How a small helical binder meets a leucine-rich, charge-edged methyltransferase surface

This site poses a mixed chemical problem. The target, a bacterial protein with a methyltransferase domain, presents leucines from several helices (Leu6, Leu9, Leu147, Leu150), and these favor greasy partners. Around them lie charged side chains such as Arg146 and Glu201, and a loop near Gly205 whose backbone is open to hydrogen bonding. A binder must bury the leucines without leaving polar groups unsatisfied.

Target sequence: MRITTLEELLEALDELFDDGSDLTRRGAQDPWERVFSQPGHPLASDLPDACLVDWTRQGLLPSGDGLTALDLGCGLGRNARWLARQGYAVTGLDLSPYAVGQARERTPGPDIRYLEGDVLRDPIPGGPFDVVYDSGCFHHLPPHRRLSYLHTLGQVLRPGGWFGLCTFAWGRMGSAKSDLELLRQGQLEGGVGYTLDDLREMFGGLDFVTGSLLSELEPASEPVFQMDFLQAALFRRPE

The starting design was an 80-residue helical minibinder. Its third helix lay along the target, and the loop before it, Thr33 to Thr35, ran beside Leu150 and Gly205.

Starting binder sequence: SRRGRSFDEVAEDFEDVADEFVEEEPPIVGGYTTTPAYAKRLLKLVIMDLMFEEPEKAEDFDFSQEELRDIARRFVRRRR

The two are predicted to dock like this:
């Protein structure tokens, strides 16, 4: 057998993580359904991420009127709904059919398009977008699938657009292991922790705007979602 | 022919090929969202790990130097 395409190579490496720890793969069961269906689980929150509120308050993100946004790994839609209230025409994408169904149930009105899809493997309609936001999707990727994510981002993010990302902070949550260690052990340990320097290197084709722990942000004037182990970074794609 | 090459031998072959192509064209993965240096480093890591750490999966590959060049060219030249 020969590997003749990049996707075939990435598929071969997917099998290193066949213990169920790769939450970005489709399977017979939807592991996210258990997470999202538990009342009181933090990911079942209806509150926007503190960083979205803060970036908007600072004028780092534009007014949403006349602009489009993509919420990658939108879950139950908490950030997608907040972005829609800022005036964006929003698309929310999630791998979990349960999450997408619940996001639709929780979202009155036509201003958000929720899609079941795989950010790594499926084309995403409706782009390119003015804003792309990812909260909690990227840090579940196995190292080799960053190639897929970076490709998708280049397709969906408009030149001159903004990319926002919220991940586990290295040393606070998620694996602190190197990419090589993760690949050799074949286990993702619930997700990967990143430093801001890691994110700046990985997204080095974009201009870094700002980054911090969510716990370091100024108190918001509205209820927000935050956890002490989360950090966020905002980037802008050059024109 | 099955692979018994050391990690260093495979890494050297891939480094030479990847260096030549990354500088000439944007990487096919992440083209304008990452840098050529990062894309090259990640591609090297994933290919070398498959060939070294998972030899049973790699045994199905007949990797000649020209096949390594073909794989690297596809990584570098495609904009998917």
């Amino acid at each position: 057998m020969r590997i003749t395409t990049l996707e075939e190579l990435l598929e071969a490496l997917d099998e290193l993580f066949d213990d169920g720890s790769d939450l970005t793969r489709r399977g017979a069961q939807d592991p996210w359904e258990r997470v999202f269906s538990q009342p009181g689980h933090p990911l079942a929150s209806d509150l926007p991420d503190a960083c979205l509120v803060d970036w908007t308050r600072q004028g780092l993100l534009p007014s949403g009127d006349g602009l489009t946004a993509l919420d990658l790994g939108c879950g139950l839609g908490r950030n997608a709904r907040w972005l829609a209230r800022q005036g964006y025409a929003v698309t929310g994408l999630d791998l979990s059919p349960y999450a997408v169904g619940q996001a639709r149930e929780r979202t009155p009105g036509p201003d958000i398009r929720y899609l079941e899809g795989d950010v790594l493997r499926d084309p995403i309609p409706g782009g390119p977008f003015d804003v792309v936001y990812d909260s909690g999707c990227f840090h579940h990727l196995p190292p080799h699938r960053r190639l897929s994510y970076l490709h998708t981002l280049g397709q969906v993010l408009r030149p001159g657009g903004w990319f926002g990302l919220c991940t586990f902070a290295w040393g606070r949550m998620g694996s602190a292991k190197s990419d090589l260690e993760l690949l050799r052990q074949g286990q993702l340990e619930g997700g990967v922790g990143y430093t801001l320097d890691d994110l700046r290197e990985m997204f080095g084709g974009l201009d870094f705007v700002t980054g911090s722990l969510l716990s370091e942000l100024e108190p918001a004037s509205e209820p927000v979602f935050q956890m002490d182990f989360l950090q966020a970074a905002l980037f802008r794609r050059p024109e | 022919s099955r692979r018994g090459r050391s990690f260093d031998e495979v890494a050297e072959d891939f480094e030479d090929v990847a260096d030549e192509f990354v500088e000439e064209e944007p990487p096919i993965v992440g083209g304008y969202t990452t840098t050529p240096a990062y894309a090259k480093r990640l591609l090297k890591l994933v290919i070398m790990d498959l060939m070294f750490e998972e030899p049973e999966k790699a045994e199905d590959f007949d990797f000649s130097q020209e096949e390594l060049r073909d794989i690297a060219r596809r990584f570098v030249r495609r904009r998917r």

Every structure and every change in binding described here was predicted by computation, and none has been checked by experiment. Each round altered the parent sequence, meaning the best design so far, and a variant became the new parent only if it scored above it.

The first round combined Arg74→Ser and Phe75→Gly in the binder's last helix. Arg74 had only grazed the target's Thr4, while Phe75 packed against Leu6 and Leu9. The pair was predicted to be harmless, scoring level with the parent sequence, which was kept. In the model, Ser74 rested on Thr5 and its side chain hydrogen-bonded to the backbone of Leu6, while Gly75 made only slight contact with Leu6 and His151. The new polar contact may have offset the lost aromatic packing.

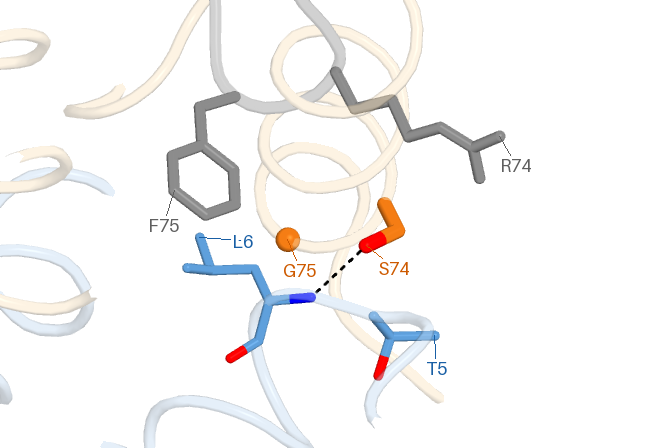
Close-up of Arg74→Ser and Phe75→Gly, with the old binder laid onto the new pose: old side chains gray, new ones orange, and the target's Thr5 and Leu6 blue. Here and below, any dashes link polar atoms that lie close in one sampled model; the text counts only contacts that most of the models share.

Next came Gly30→Thr with Thr35→His. Gly30, in helix 2, skimmed Leu150 and His151; Thr35, in the loop, packed on Gly204. The modelled interaction got weaker, and the parent sequence stayed. No reliable pose emerged for the variant, so its contacts can't be described. Histidine lacks threonine's small methyl group, which may matter beside a glycine, but the two changes can't be separated.

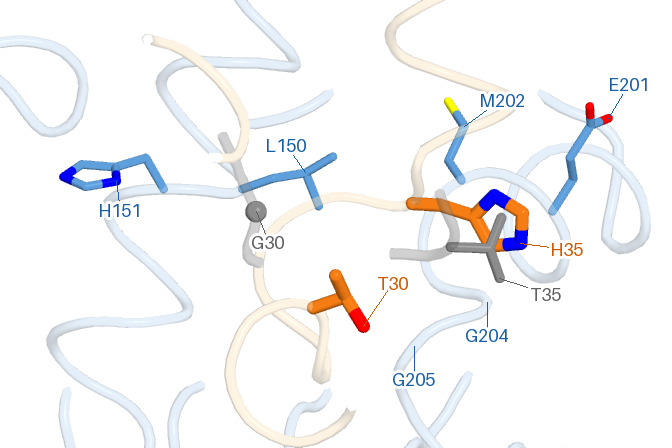
Close-up of Thr35→His and Gly30→Thr, with the target's Leu150, His151, Glu201, Met202, Gly204 and Gly205.

Another round joined Tyr38→Trp, in helix 3, to Arg80→Met at the chain's end. Tyr38 hydrogen-bonded to the target's Arg146 and packed on Leu150, Glu201 and Met202; Arg80 had no lasting contact. The double variant scored below the parent sequence, again without a dependable pose. Tryptophan keeps an aromatic surface but is larger and lacks the hydroxyl, a plausible though unproven cause.

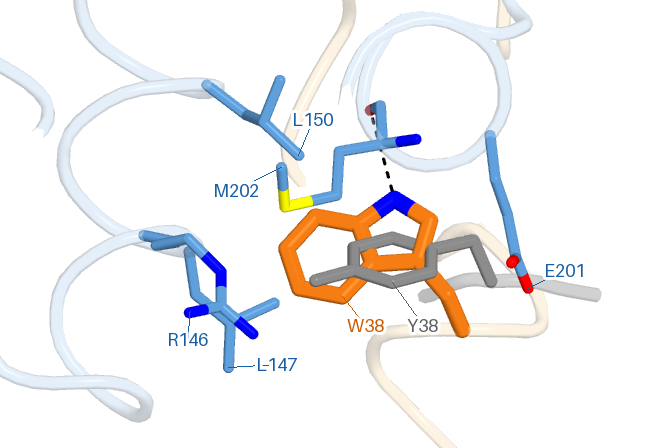
Close-up of Tyr38→Trp, with the target's Arg146, Leu147, Leu150, Glu201 and Met202.

Phe61→Tyr was then tried alone in helix 4, where Phe61 packed on the target's Ile3. It was predicted to be neutral, and the parent sequence was retained. The model did not settle on a pose, so the contacts can't say how the added hydroxyl was accommodated.

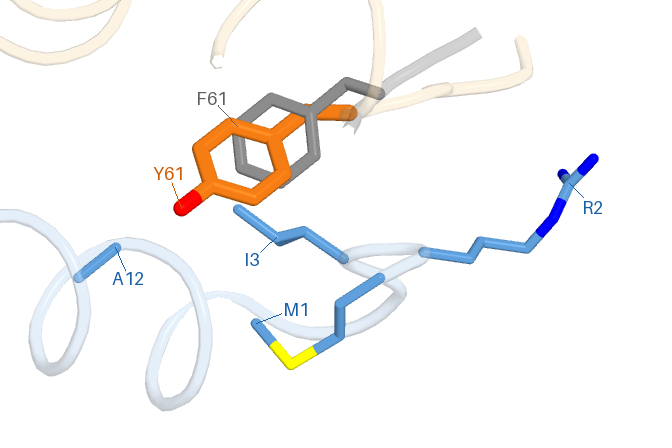
Close-up of Phe61→Tyr, with the target's Met1, Arg2, Ile3 and Ala12.

The following round paired Thr34→Ile with Glu53→Leu. Thr34 packed on Leu150 while its side chain hydrogen-bonded to the backbone of Met202; Glu53, in helix 3, just reached Arg184. Together the substitutions were predicted to be harmful and were dropped. The variant's placement was uncertain. Isoleucine can't replace threonine's hydrogen bond, which may account for part of the loss.

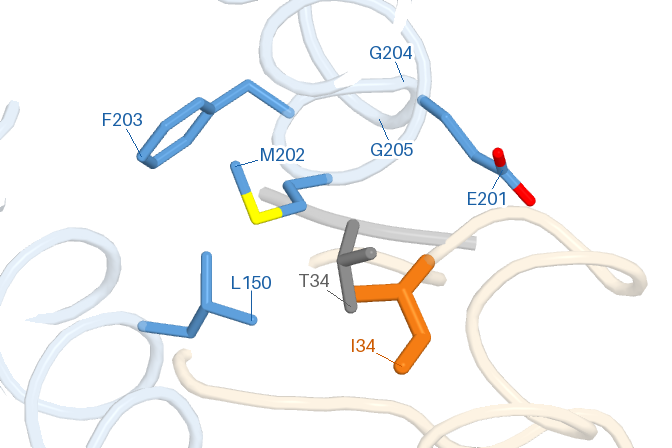
Close-up of Thr34→Ile, with the target's Leu150, Glu201, Met202, Phe203, Gly204 and Gly205.

Three substitutions came next: Thr33→Val, Tyr38→Lys and Arg80→Gln. Thr33 packed on Leu153 and Leu206, its side chain hydrogen-bonded to the backbone of Leu150, and its own backbone paired with that of Gly205. Tyr38 held the contacts already described, and Arg80 still had none that lasted. The triple variant scored below the parent sequence, with no trustworthy pose. Valine has no hydroxyl and lysine no aromatic ring, so either could have contributed.

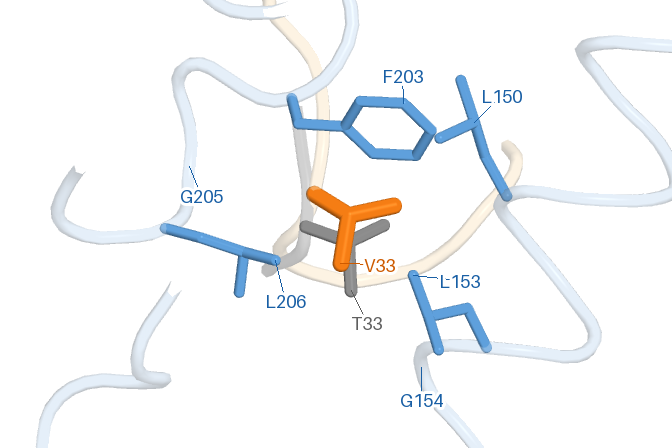
Close-up of Thr33→Val, with the target's Leu150, Leu153, Gly154, Phe203, Gly205 and Leu206.

Thr35→Asn was tested alone, replacing the threonine that packed on Gly204. The modelled interaction got weaker, and the change was not kept. The pose was too uncertain to read, but asparagine, like histidine, lacks the methyl group threonine can offer.

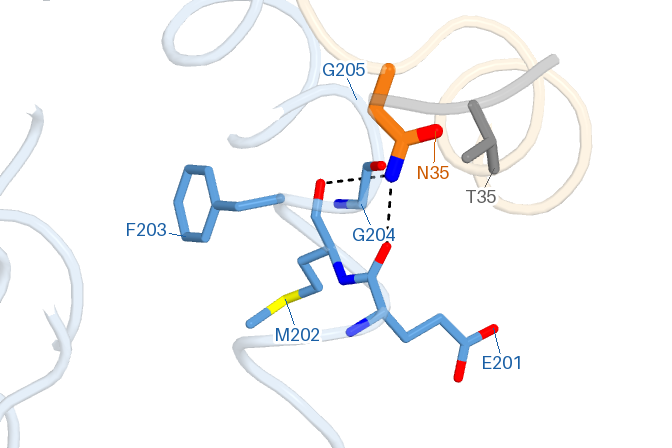
Close-up of Thr35→Asn, with the target's Glu201, Met202, Phe203, Gly204 and Gly205.

Lys57→Leu, also alone, altered a helix 4 residue that had no steady contact with the target. This variant scored above its parent and became the new parent sequence. Leu57 itself only brushed Ile3, while elsewhere Phe52 now packed on Arg184, Ile71 on Leu6 and Phe75 on Leu147. Exchanging a charge for a greasy side chain probably suits the neighborhood of Ile3, though the direct contact is slight.

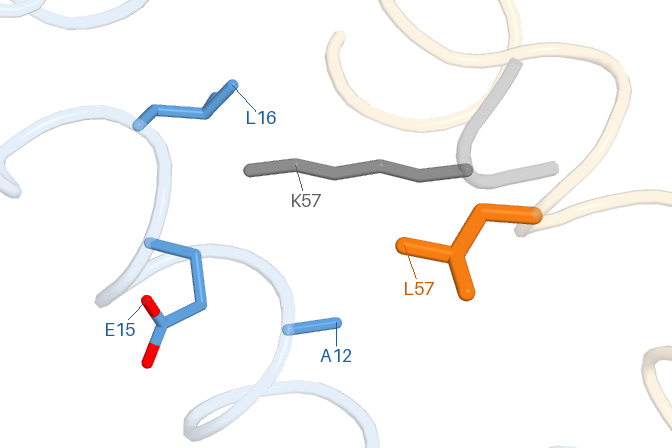
Close-up of Lys57→Leu, with the target's Ala12, Glu15 and Leu16.

Phe14→Leu, in helix 1, was then combined with Glu25→Tyr, in the loop that follows. Neither original residue held a steady contact. The modelled interaction became far stronger, and both substitutions were carried forward. The pose shifted: Tyr25 packed on Leu6, Leu147 and His151, and the binder's Phe21 gained Ile3, Thr5 and Leu6. In exchange, Tyr38 lost Leu150, Leu42 lost Arg146 and Phe52 lost Arg184. An aromatic ring suits this greasy patch better than a carboxylate, although the pair was not separated here and Leu14 still touched nothing steadily.

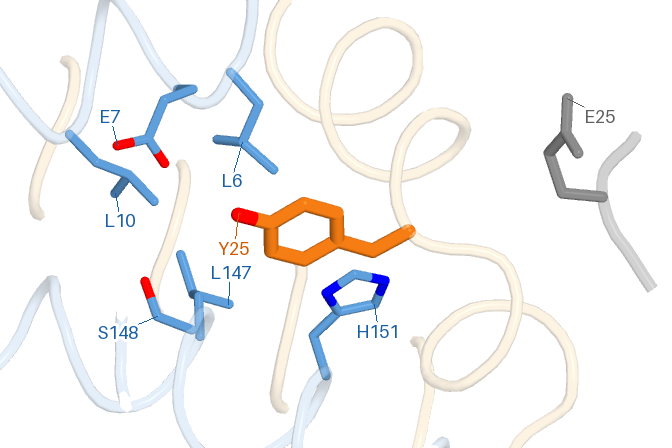
Close-up of Glu25→Tyr, with the old binder laid onto the new pose, and the target's Leu6, Glu7, Leu10, Leu147, Ser148 and His151.

From this parent, Tyr38→His, Leu50→Tyr and Arg80→Asn were made together. Tyr38 hydrogen-bonded to Arg146 and packed on Glu201 and Met202; Leu50, in helix 3, packed on Ala12 and Leu13. Arg80 now formed a salt bridge with Asp198 and hydrogen-bonded through its side chain to the backbone of Lys177 and Gly193. The trio scored far below the parent sequence and was rejected, with no confident placement. Asparagine is uncharged and can't keep the salt bridge, but the blame can't be divided.

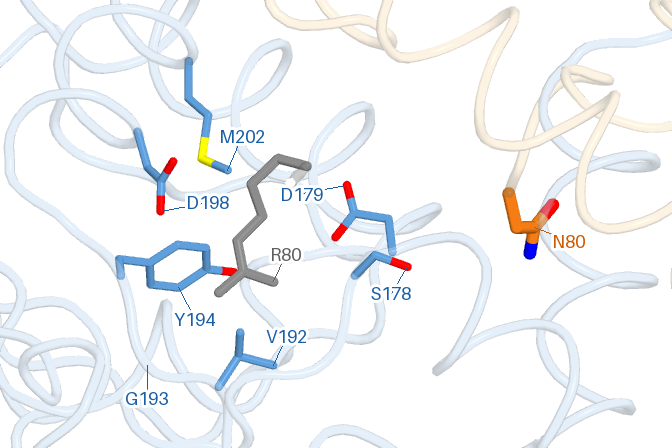
Close-up of Arg80→Asn, with the variant laid onto the earlier design's pose, and the target's Ser178, Asp179, Val192, Gly193, Tyr194, Asp198 and Met202.

Thr33→Ser was tried by itself. Thr33 still packed on Leu153, hydrogen-bonded to the backbone of Leu150 and paired backbone to backbone with Gly205. The substitution was predicted to be severely harmful. Ser33 had no lasting contact in the new model; Phe21 lost Ile3, Pro27 lost Gly154 and Ile28 lost Leu147, while Leu50 gained Leu9. Serine keeps the hydroxyl, so the chemistry alone does not explain so large a drop.

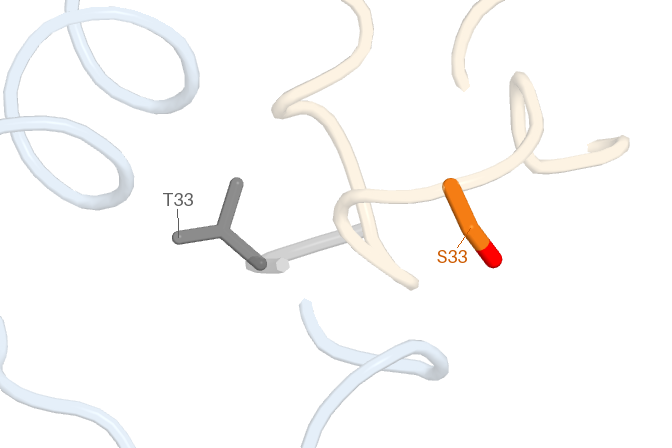
Close-up of Thr33→Ser, with the old binder laid onto the new pose; no target residue lies close enough to be drawn.

Thr34→Asn, again a single substitution, replaced the residue that packed on Leu150 and hydrogen-bonded to the backbone of Met202. The modelled interaction got much weaker, and the parent sequence stood. No clear pose was obtained. Asparagine is polar but has neither the methyl nor the hydroxyl of threonine.

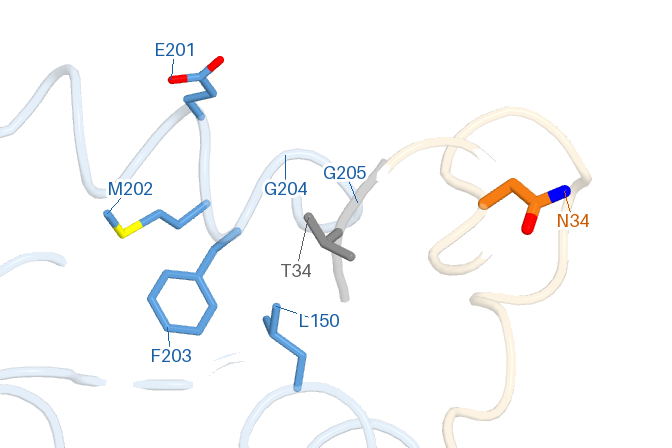
Close-up of Thr34→Asn, with the variant laid onto the earlier design's pose, and the target's Leu150, Glu201, Met202, Phe203, Gly204 and Gly205.

Thr33→Val and Thr34→Asn were then combined, putting the contacts of both threonines at stake. The double variant scored far below the parent sequence and was discarded, its pose unresolved. Both changes remove a hydroxyl that had been hydrogen-bonded to the target's backbone, a likely part of the cost.

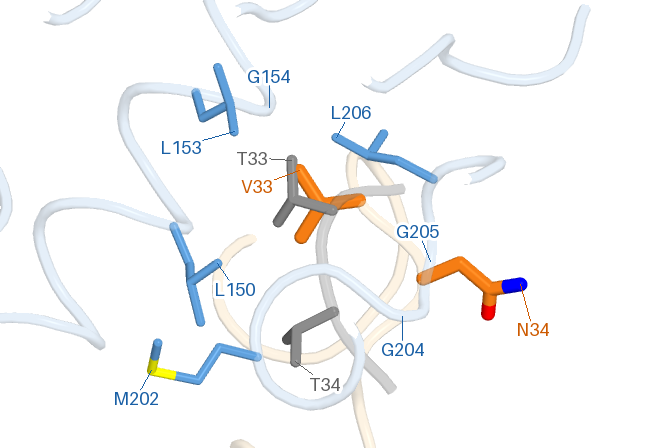
Close-up of Thr33→Val and Thr34→Asn, with the target's Leu150, Leu153, Gly154, Met202, Gly204, Gly205 and Leu206.

A further round brought together Val10→Ala, Pro27→Ala and Thr33→Ser. Val10, in helix 1, had no steady contact; Pro27, in helix 2, packed on His151 and Gly154; Thr33 held its usual bonds to Leu150 and Gly205. The triple variant scored above its parent and replaced it. Ala27 kept its packing and added a hydrogen bond from its backbone to His151, while Ser33 retained both of its hydrogen bonds. Tyr25 gained a hydrogen bond to Ser148, Pro26 met His151 and Tyr38 regained Leu150, though Phe21 lost Ile3. Alanine, unlike proline, has a backbone N–H, which may have helped, but the three effects can't be told apart.

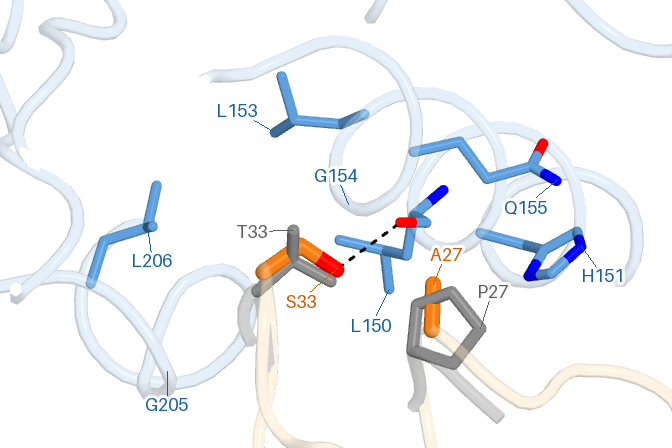
Close-up of Thr33→Ser and Pro27→Ala, with the target's Leu150, His151, Leu153, Gly154, Gln155, Gly205 and Leu206.

Ile28→Arg and Arg41→Asn were introduced together on this new parent. Ile28, in helix 2, packed on Leu147, Leu150 and His151; Arg41, in helix 3, formed a salt bridge with Glu201. The pair was predicted to be strongly harmful and was not kept. Arg28 only skimmed His151 and Asn41 touched nothing steadily. Tyr25 also lost Leu10 and Ser148, and new contacts from Phe21 to Ile3, Met48 to Leu180 and Phe52 to Arg184 did not compensate. A charge set against leucines and a lost salt bridge are both plausible causes.

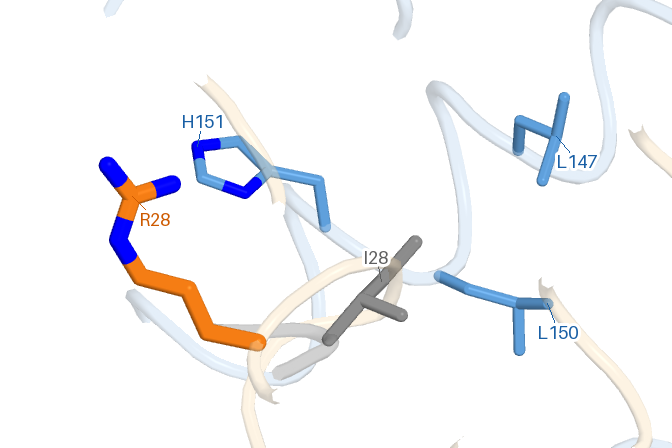
Close-up of Ile28→Arg, with the target's Leu147, Leu150 and His151.

Thr34→Asn was repeated in the new parent, where Thr34 made the same contacts with Leu150 and Met202. It again scored far below. Asn34 had no lasting contact, Ser33 lost its side-chain hydrogen bond and packing at Leu150, and Phe21 exchanged Leu9 for Ile3. As before, asparagine seems unable to replace threonine's paired methyl and hydroxyl.

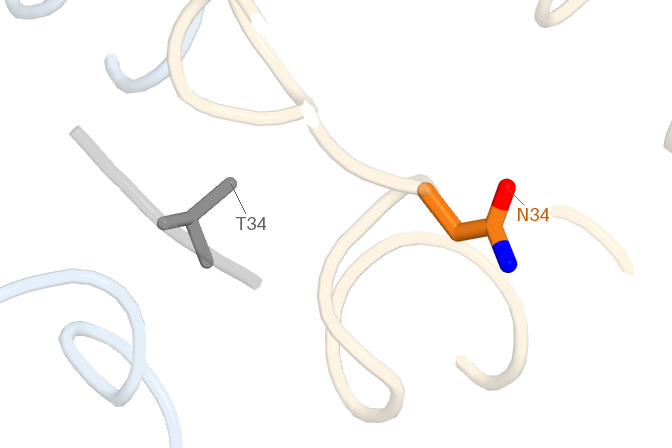
Close-up of Thr34→Asn, with the old binder laid onto the new pose; no target residue lies close enough to be drawn.

Tyr25→Glu changed a single residue, one that packed on Leu6, Leu10, Leu147, Ser148 and His151 and hydrogen-bonded to Ser148. The modelled interaction became far weaker, and the parent sequence was kept. Glu25 only grazed Leu6, and the neighboring Glu24 lost Thr5 and Leu6. Leu50 gained Leu9, Phe52 packed on Arg184 and Glu53 formed a salt bridge with Arg184, yet the variant still fell well short. A charged carboxylate is a poor substitute for an aromatic ring among leucines.

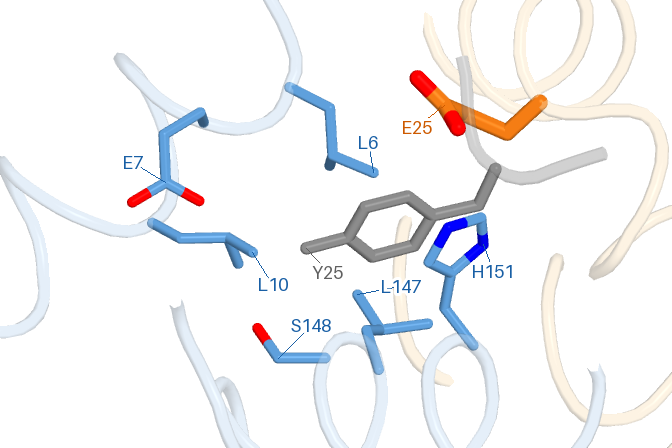
Close-up of Tyr25→Glu, with the target's Leu6, Glu7, Leu10, Leu147, Ser148 and His151.

The best design overall was therefore the parent carrying Val10→Ala, Phe14→Leu, Glu25→Tyr, Pro27→Ala, Thr33→Ser and Lys57→Leu. It scored far above the starting design, with a confidently predicted interface.

Final binder sequence: SRRGRSFDEAAEDLEDVADEFVEEYPAIVGGYSTTPAYAKRLLKLVIMDLMFEEPELAEDFDFSQEELRDIARRFVRRRR

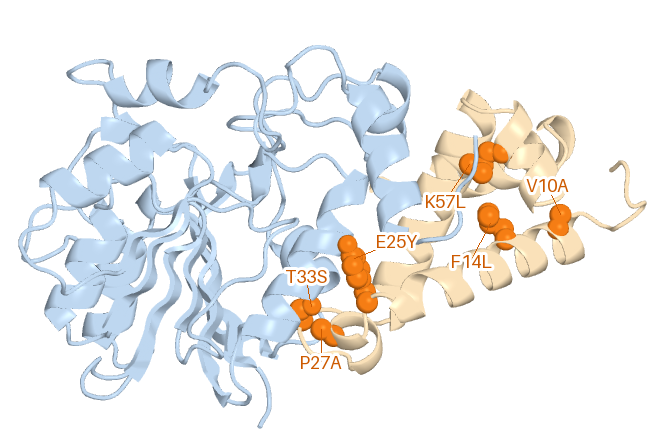
The whole final complex, with the target pale blue, the binder pale orange, and the side chains that differ from the start shown as orange spheres.

For this target, the predictions favor an aromatic residue at position 25, where tyrosine covers Leu6, Leu147 and His151 and glutamate alone was costly. They favor threonine at 34, since asparagine failed there twice by itself, and at 35, where asparagine also failed alone. Position 33 appears to want a small hydroxyl side chain: valine appeared only in losing combinations, and serine succeeded only alongside Val10→Ala and Pro27→Ala. Leucine is preferred to lysine at 57, near Ile3, while position 61 accepts phenylalanine or tyrosine.

Other lessons are less certain because substitutions came together. Tyr38 looks best left as tyrosine, facing Arg146 and Met202; Ile28 and Leu50 look best kept greasy; and Arg41 and Arg80 look best kept positive, opposite Glu201 and Asp198. The patterns to avoid are charge placed against the leucine patch, and loop residues that can't hydrogen-bond to the target's exposed backbone.